# Shaping a helical minibinder against GADD45 alpha

The starting design was a 92-residue helical minibinder aimed at vertebrate growth arrest and DNA damage-inducible protein GADD45 alpha. Its fourth helix laid phenylalanines against a hydrophobic surface around the target's Ala44, Leu77 and Phe81. The third helix ran alongside, reaching the target's Trp148 and Val149, while the first touched Ala69 and Ile73.

Target sequence: MTLEELPGDQRTAGRMEQAGDALEEVLSKALSQRSLTLGVYEAAKLLNVDPDNVVLCLLAADEEEEGDAALQIHFTLIQAFCCENDINILRVSNPARLAQLLLPDGGPEPPTDLHCVLVTNPHASQWKDPALSQLMCFCRESRYMDQWVPVINLPER

Starting binder: GLDSIDALIEAAERIAEEHPNEPIRFFARELLEMARELRREAREYGLNRKEIRELWFEIMKERFKELREEREDFREILREFFKEFFEEMPRQ

Modelled complex:
Amino acid sequence: MTLEELPGDQRTAGRMEQAGDALEEVLSKALSQRSLTLGVYEAAKLLNVDPDNVVLCLLAADEEEEGDAALQIHFTLIQAFCCENDINILRVSNPARLAQLLLPDGGPEPPTDLHCVLVTNPHASQWKDPALSQLMCFCRESRYMDQWVPVINLPER
Amino acid sequence: GLDSIDALIEAAERIAEEHPNEPIRFFARELLEMARELRREAREYGLNRKEIRELWFEIMKERFKELREEREDFREILREFFKEFFEEMPRQ
């Protein structure tokens, strides 16, 4: 009787909430530092050229898009690649919030592909980012619990 | 759902039969076998979406571990498949 239903759902919820806050902060900082790669094809190109520069991969799809066969193939290949190269990968449960965070208000058309977002290792000095450290710890803990593609919900603001 | 699994199977079948590059056909056949296993298990046990995602990941992880041991060039095959797949798919 080791891993049964835990009485403390609060522990899981708090861990998830802290990870969401950390992800929001990491993304906001990476956006300002221009260390984001947006889009499935743009991400695939970077992964092919310089996978060691990628510190985090995000996948995002809404409920209708989960039935999209082409997107599922893309996600499968990206997940396989990241796992094979020990790249932290996670899924964002609320893609609309992700778009609000990363895309400028009233920006020009057309919409940017956000099904895949890469966070790259910024030039120097980012080793002191507590939010990034917290998020990488969350990914490591998730892998320890055999959850290699954990799901994070970004806080609604 | 199961519709996404069926679509993956159809795509993998086409690549495995039609792609001119042998390593690409090989990898597509491996994806096909994994997807058929997933479909069989999902149907037999009535798995929900979360369970299907978790099972797919376990099947992929286990099979890729085996392929690494069976083929010294597995990592190169994966990278070539990844590259060819994203370069050959028409950008819409």

All structures and binding outcomes here are predictions, with no experimental affinity data behind them. Each trial altered the parent, the best design up to that point. Replaced residues always belong to the binder, and the residues they touch belong to the target.

## The third and fourth helices

Trial 1 put histidine in place of Phe57, arginine in place of Glu58 and aspartate in place of Arg79. Phe57 had packed against Cys83, Trp148 and Val149, Glu58 had sat near the like-charged Asp146, and Arg79 had grazed Asn48, Phe81 and Asn85. The variant was predicted to bind about as strongly as the parent, which was kept. His57 only brushed Gln79, Arg58 found no lasting partner and Asp79 stayed marginal, suggesting that the Trp148 patch contributed little.

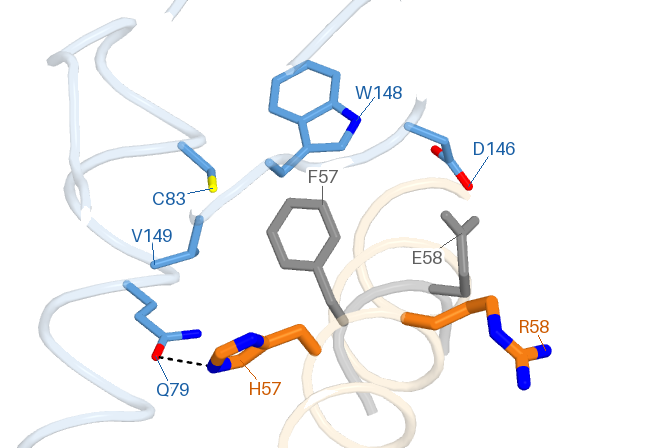
Histidine in place of Phe57 and arginine in place of Glu58, near the target's Cys83, Asp146 and Trp148, with old side chains gray, new ones orange and target residues blue. These views use one predicted model apiece and draw its polar contacts as dashes; the text goes by what most predictions agree on, which may be fewer bonds.

Trial 2 brought aspartate in place of Phe27, glutamate in place of Phe82 and asparagine in place of Phe86. Phe27 had only skimmed Leu77, whereas the other two rings had shared the surface around Ala44, Leu77 and Ile78. From what the model said, the set likely diminished binding severely, and it was dropped. No reliable pose emerged. Burying polar and charged groups against these hydrocarbons was probably costly, though the binder's fold may also have suffered.

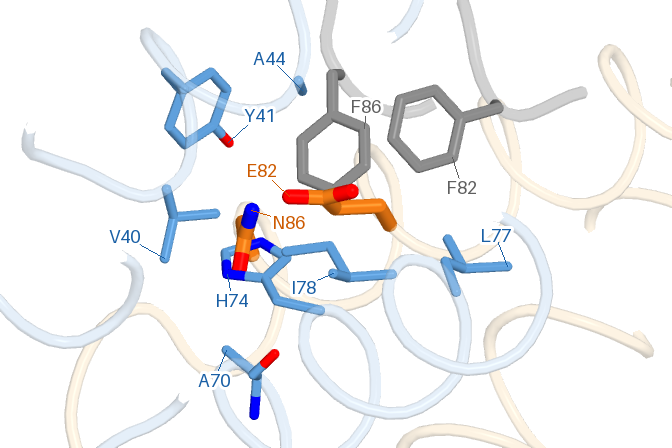
Glutamate in place of Phe82 and asparagine in place of Phe86, laid onto the parent's pose beside the target's Ala44, His74 and Leu77.

Trial 3 put tyrosine in place of both Arg79, at the rim near Asn48, and Phe82, which had nestled among Ala44, Leu47, Leu77, Ile78 and Phe81. The pair made little difference to predicted binding, so the parent stood. Tyr79 rested against Asn48, while Tyr82 lay on Tyr41 and Ala44 and hydrogen-bonded to the Tyr41 backbone. The new interactions may have offset the lost hydrophobic packing.

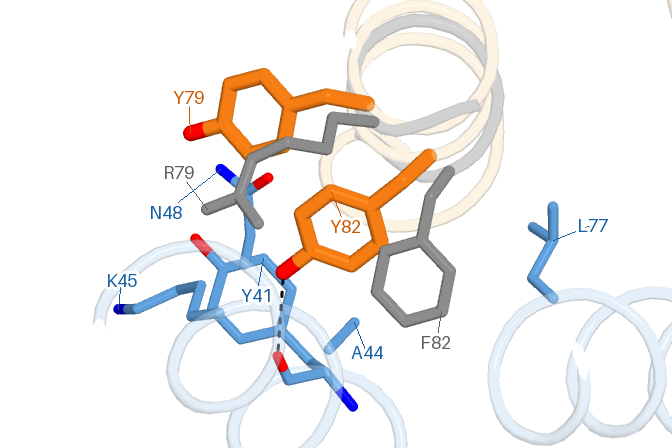
Tyrosine in place of Phe82 and Arg79, near the target's Tyr41, Ala44 and Asn48, with the old binder laid onto the new pose.

In trial 4, glutamate went in place of Arg49, leucine in place of Phe57 and tryptophan in place of Phe64. These third-helix residues had engaged, respectively, Glu63 through a salt bridge, the Trp148 patch and Ala80. Predicted binding afterwards was about the same, and nothing was carried forward. Glu49 had no stable partner, Leu57 kept only Val149, and Trp64 still covered Ala80. The salt bridge appeared dispensable.

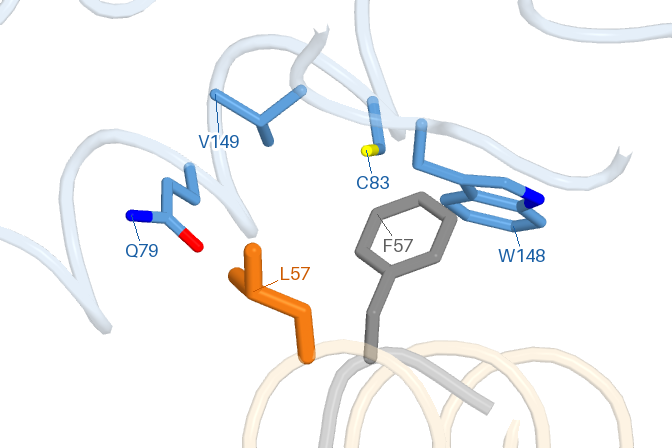
Leucine in place of Phe57, beside the target's Cys83, Trp148 and Val149.

Trial 5 tried methionine in place of Ala7, which had touched Ala69, and tyrosine in place of Arg68, which had lain against Glu84 and formed a salt bridge with it. The mutant was expected to bind less avidly than the parent and was set aside. Its placement on the target was uncertain. Losing the charge pairing was a plausible cause, since tyrosine cannot neutralize a carboxylate.

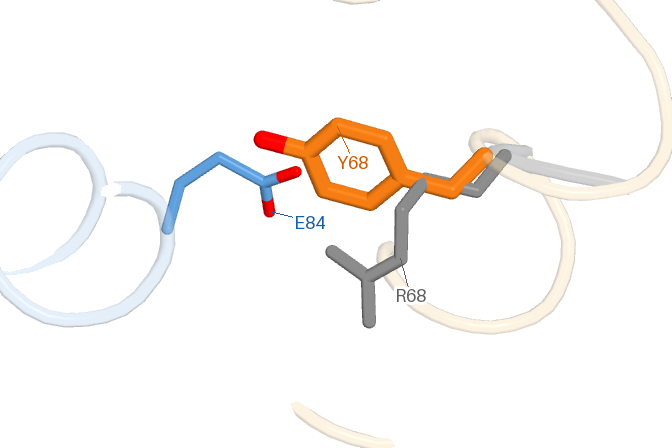
Tyrosine in place of Arg68, laid onto the parent's pose next to the target's Glu84.

Trial 6 again had methionine in place of Ala7, beside Ala69, now with asparagine in place of Phe82 and leucine in place of Phe86, the rings covering Ala44, Leu77 and Ile78. This variant was modelled as binding about as strongly as the parent, which remained. The pose shifted: Met7 reached Gly67, Leu86 met Tyr41 and Ala44, and Asn82 hydrogen-bonded to the Ala44 backbone while touching Leu77 and Phe81. A neutral polar residue thus seemed tolerable at binder position 82, perhaps because it found a backbone partner.

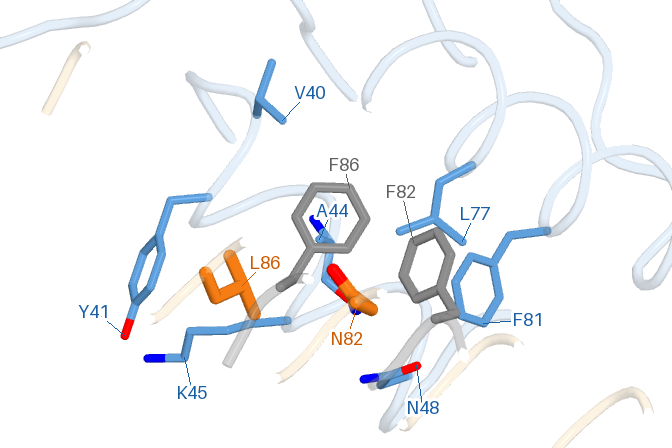
Asparagine in place of Phe82 and leucine in place of Phe86, near the target's Tyr41, Ala44, Leu77 and Phe81.

## The charged rim and the hydrophobic face

Trial 7 combined glutamate in place of Arg49, proline in place of Lys65 and lysine in place of Arg75. Arg49 had paired with Glu63, Lys65 had made no persistent contact, and Arg75 had grazed Asn85. According to the model, these likely enhanced binding, and the variant became the parent. Lys75 settled against Glu84, a suitable neighbor for a positive side chain. Pro65 stayed off the target, and Glu49 sat near the like-charged Glu66. The binder's Lys61 traded its Asp146 salt bridge for contact with Cys83 and Trp148. These contacts did not clearly explain the gain.

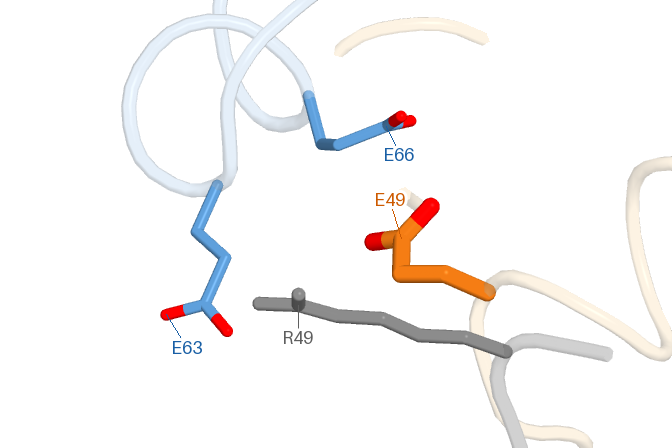
Glutamate in place of Arg49, near the target's Glu63 and Glu66.

Trial 8 put alanine in place of Ser4, which had touched Gln72, and tyrosine in place of Phe86, which had contacted Val40, Ala44, His74 and Leu77. The pair was predicted to impair binding and was not kept. Ala4 rested on Ala69, while Tyr86 gained Tyr41 and a hydrogen bond to His74 but left Leu77. That bond may not have repaid burying a hydroxyl, or the serine may have been missed.

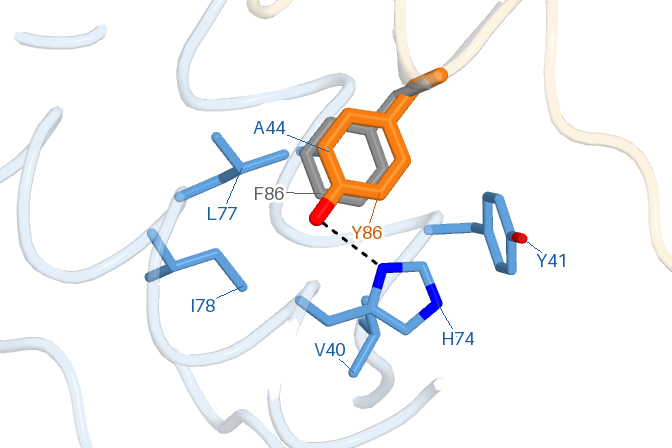
Tyrosine in place of Phe86, among the target's Val40, Tyr41, Ala44 and His74.

Trial 9 introduced threonine in place of Arg79, tryptophan in place of Phe82 and leucine in place of Met89. In this parent, Arg79 had hydrogen-bonded to the Asn48 backbone and leaned on Phe81, Phe82 had occupied the pocket between Ala44 and Leu77, and Met89 had touched His74. Computed binding was much weaker, and the parent stayed. The model could not place the variant convincingly. Tryptophan may have been too bulky for the pocket, though the other replacements could have contributed.

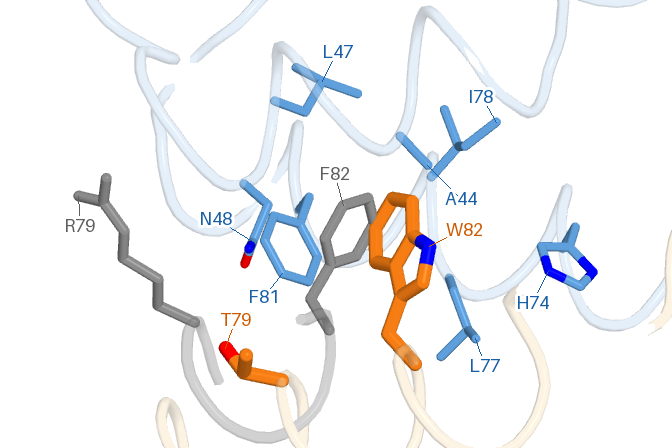
Tryptophan in place of Phe82 and threonine in place of Arg79, near the target's Leu47, Asn48, Leu77 and Phe81.

Trial 10 had isoleucine in place of Phe74, which had lain against Glu84, and asparagine in place of Arg79, the partner of Asn48 and Phe81. The mutant was expected to bind far less avidly than the parent and was discarded. It had no dependable pose. Since aspartate and tyrosine had been tolerated at binder position 79, either the arginine mattered more in this parent or losing the Phe74 ring was responsible.

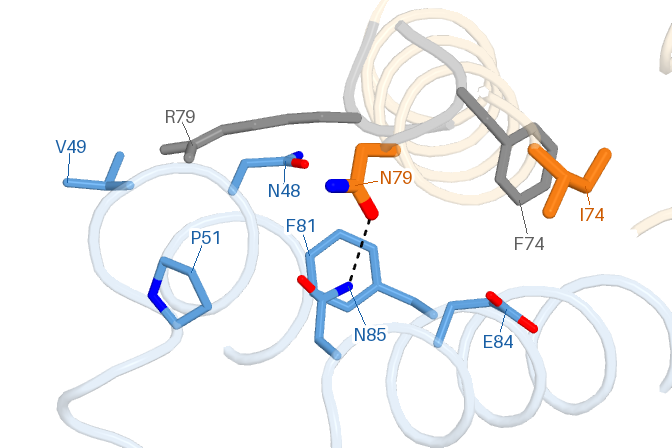
Asparagine in place of Arg79 and isoleucine in place of Phe74, near the target's Asn48, Phe81 and Glu84.

## The Trp148 patch and the Leu77 helix

Trial 11 put leucine in place of the binder's Phe57 and threonine in place of its Phe81. The former had touched Gln79, Cys83, Trp148 and Val149, and the latter Leu77. The variant was predicted to bind less strongly than the parent, which was retained. Leu57 kept Trp148 and Val149, and Thr81 still reached Leu77. Because Leu57 had been tolerated in trial 4, suspicion fell on the small, polar threonine, although the parent had since changed.

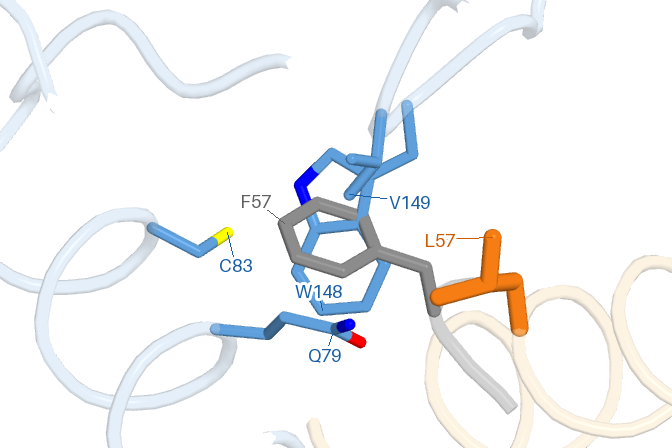
Leucine in place of Phe57, beside the target's Gln79, Cys83, Trp148 and Val149.

Trial 12 used tyrosine in place of both Phe57, on the Trp148 patch, and Leu78, which had touched Glu84. The model indicated that the pair likely diminished binding, and it went no further. Tyr57 held only Val149. Tyr78 covered Ala80 and Phe81 and hydrogen-bonded to the Leu77 backbone. Either hydroxyl may have been awkward in these largely nonpolar surroundings.

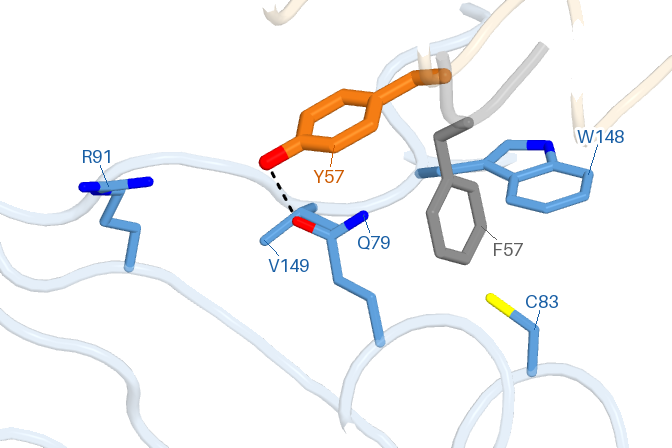
Tyrosine in place of Phe57, near the target's Cys83, Trp148 and Val149.

## The first helix and the Tyr41 edge

Trial 13 put proline in place of Leu8, which had touched Ile73, and methionine in place of Phe86, on Val40, Ala44, His74 and Leu77. Together they were predicted to improve binding, and both were carried forward. The pose shifted, with Pro8 meeting Ala70 and Ile73, and Met86 exchanging Leu77 for Tyr41. The binder's Gly1 made a backbone hydrogen bond with Ala69, and its Ser4 bonded to Asp68 and the Ala70 backbone. Compact proline and flexible methionine may have let the first helix seat more closely.

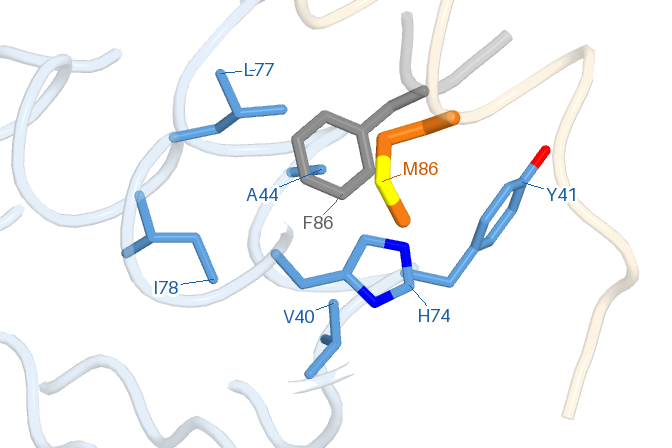
Methionine in place of Phe86, among the target's Val40, Tyr41, Ala44 and His74.

Trial 14 tried serine in place of Gly1, the backbone partner of Ala69, and lysine in place of Glu49, which had touched Gly67. Predicted binding was far weaker, so the parent was kept. Lys49 formed a salt bridge with Glu64, but Ser1 lost its hold and the binder's Ser4 lost its bond to Ala70. The backbone bonds were apparently worth more than the added charge pair.

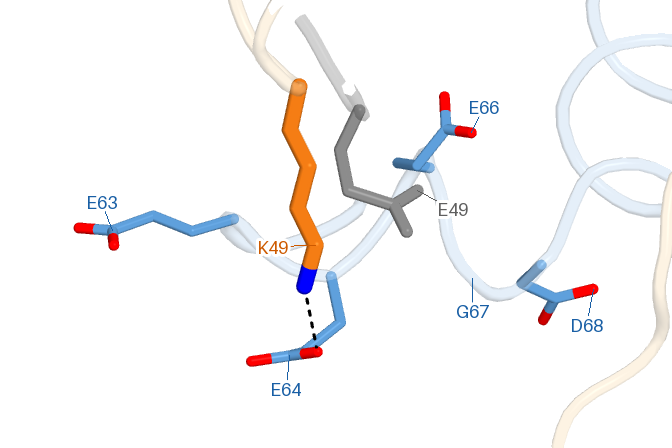
Lysine in place of Glu49, near the target's Glu64, Glu66 and Gly67.

Trial 15 put phenylalanine in place of Leu78, by then resting on Ala80 and Phe81, and glutamate in place of Pro90, which had no regular contact. The mutant was expected to bind far more avidly than the parent, and it was adopted. Phe78 added Leu77 to the leucine's contacts, giving aromatic coverage without tyrosine's hydroxyl. Glu90 lay against Tyr41 and formed a salt bridge with Lys45, despite nearby Glu42. Both plausibly helped, and removing proline may also have steadied the helix.

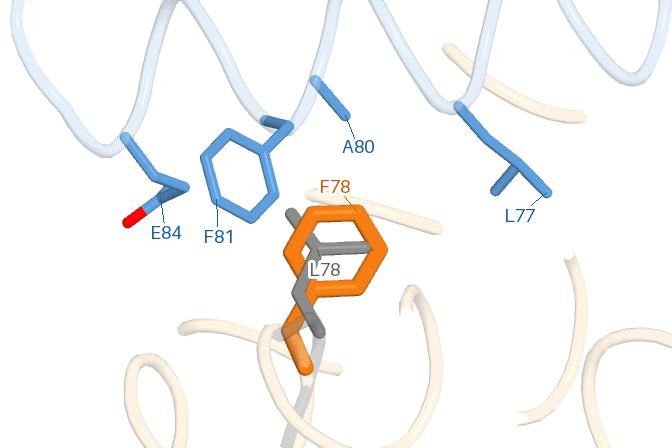
Phenylalanine in place of Leu78, beside the target's Leu77, Ala80 and Phe81.

## The whole interface

The best design overall came from trial 15 and carried Pro8, Glu49, Pro65, Lys75, Phe78, Met86 and Glu90. It was predicted to bind far more strongly than the start, with a confidently modelled interface.

Final binder: GLDSIDAPIEAAERIAEEHPNEPIRFFARELLEMARELRREAREYGLNEKEIRELWFEIMKERFPELREEREDFKEIFREFFKEFMEEMERQ

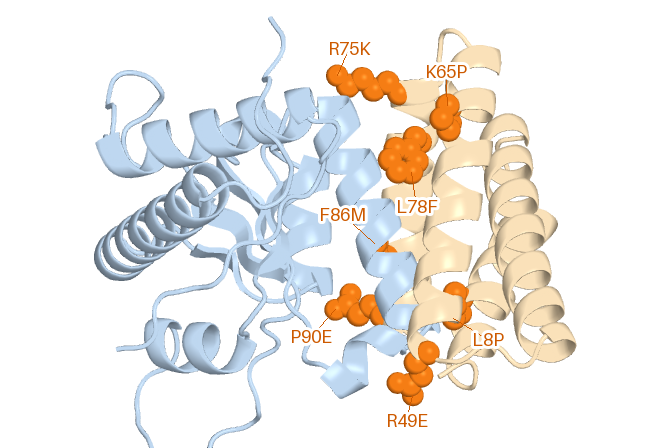
The final complex, with the target pale blue, the binder pale orange and side chains that differ from the start as orange spheres.

The predictions favored nonpolar coverage of the target's Ala44, Ile73, Leu77, Ile78, Ala80 and Phe81. The binder supplied it with phenylalanines at 78, 81, 82 and 85 and methionine at 86, flanked by Trp56 and Phe64. At the edges, the predictions favored the binder's Arg68, Phe74 and Lys75 around the target's Glu84, arginine at 79 beside Asn48, and glutamate at 90 facing Lys45. Small Gly1, Ser4 and Pro8 suited close approach to the target's Asp68 to Ala70. The Trp148 patch looked secondary.

The predictions argued against charge or extra bulk at binder position 82, a small polar residue at 81, tyrosine at 78 or 86, and disturbing the N-terminal hydrogen bonds. Since every trial combined replacements, these preferences remain inferences.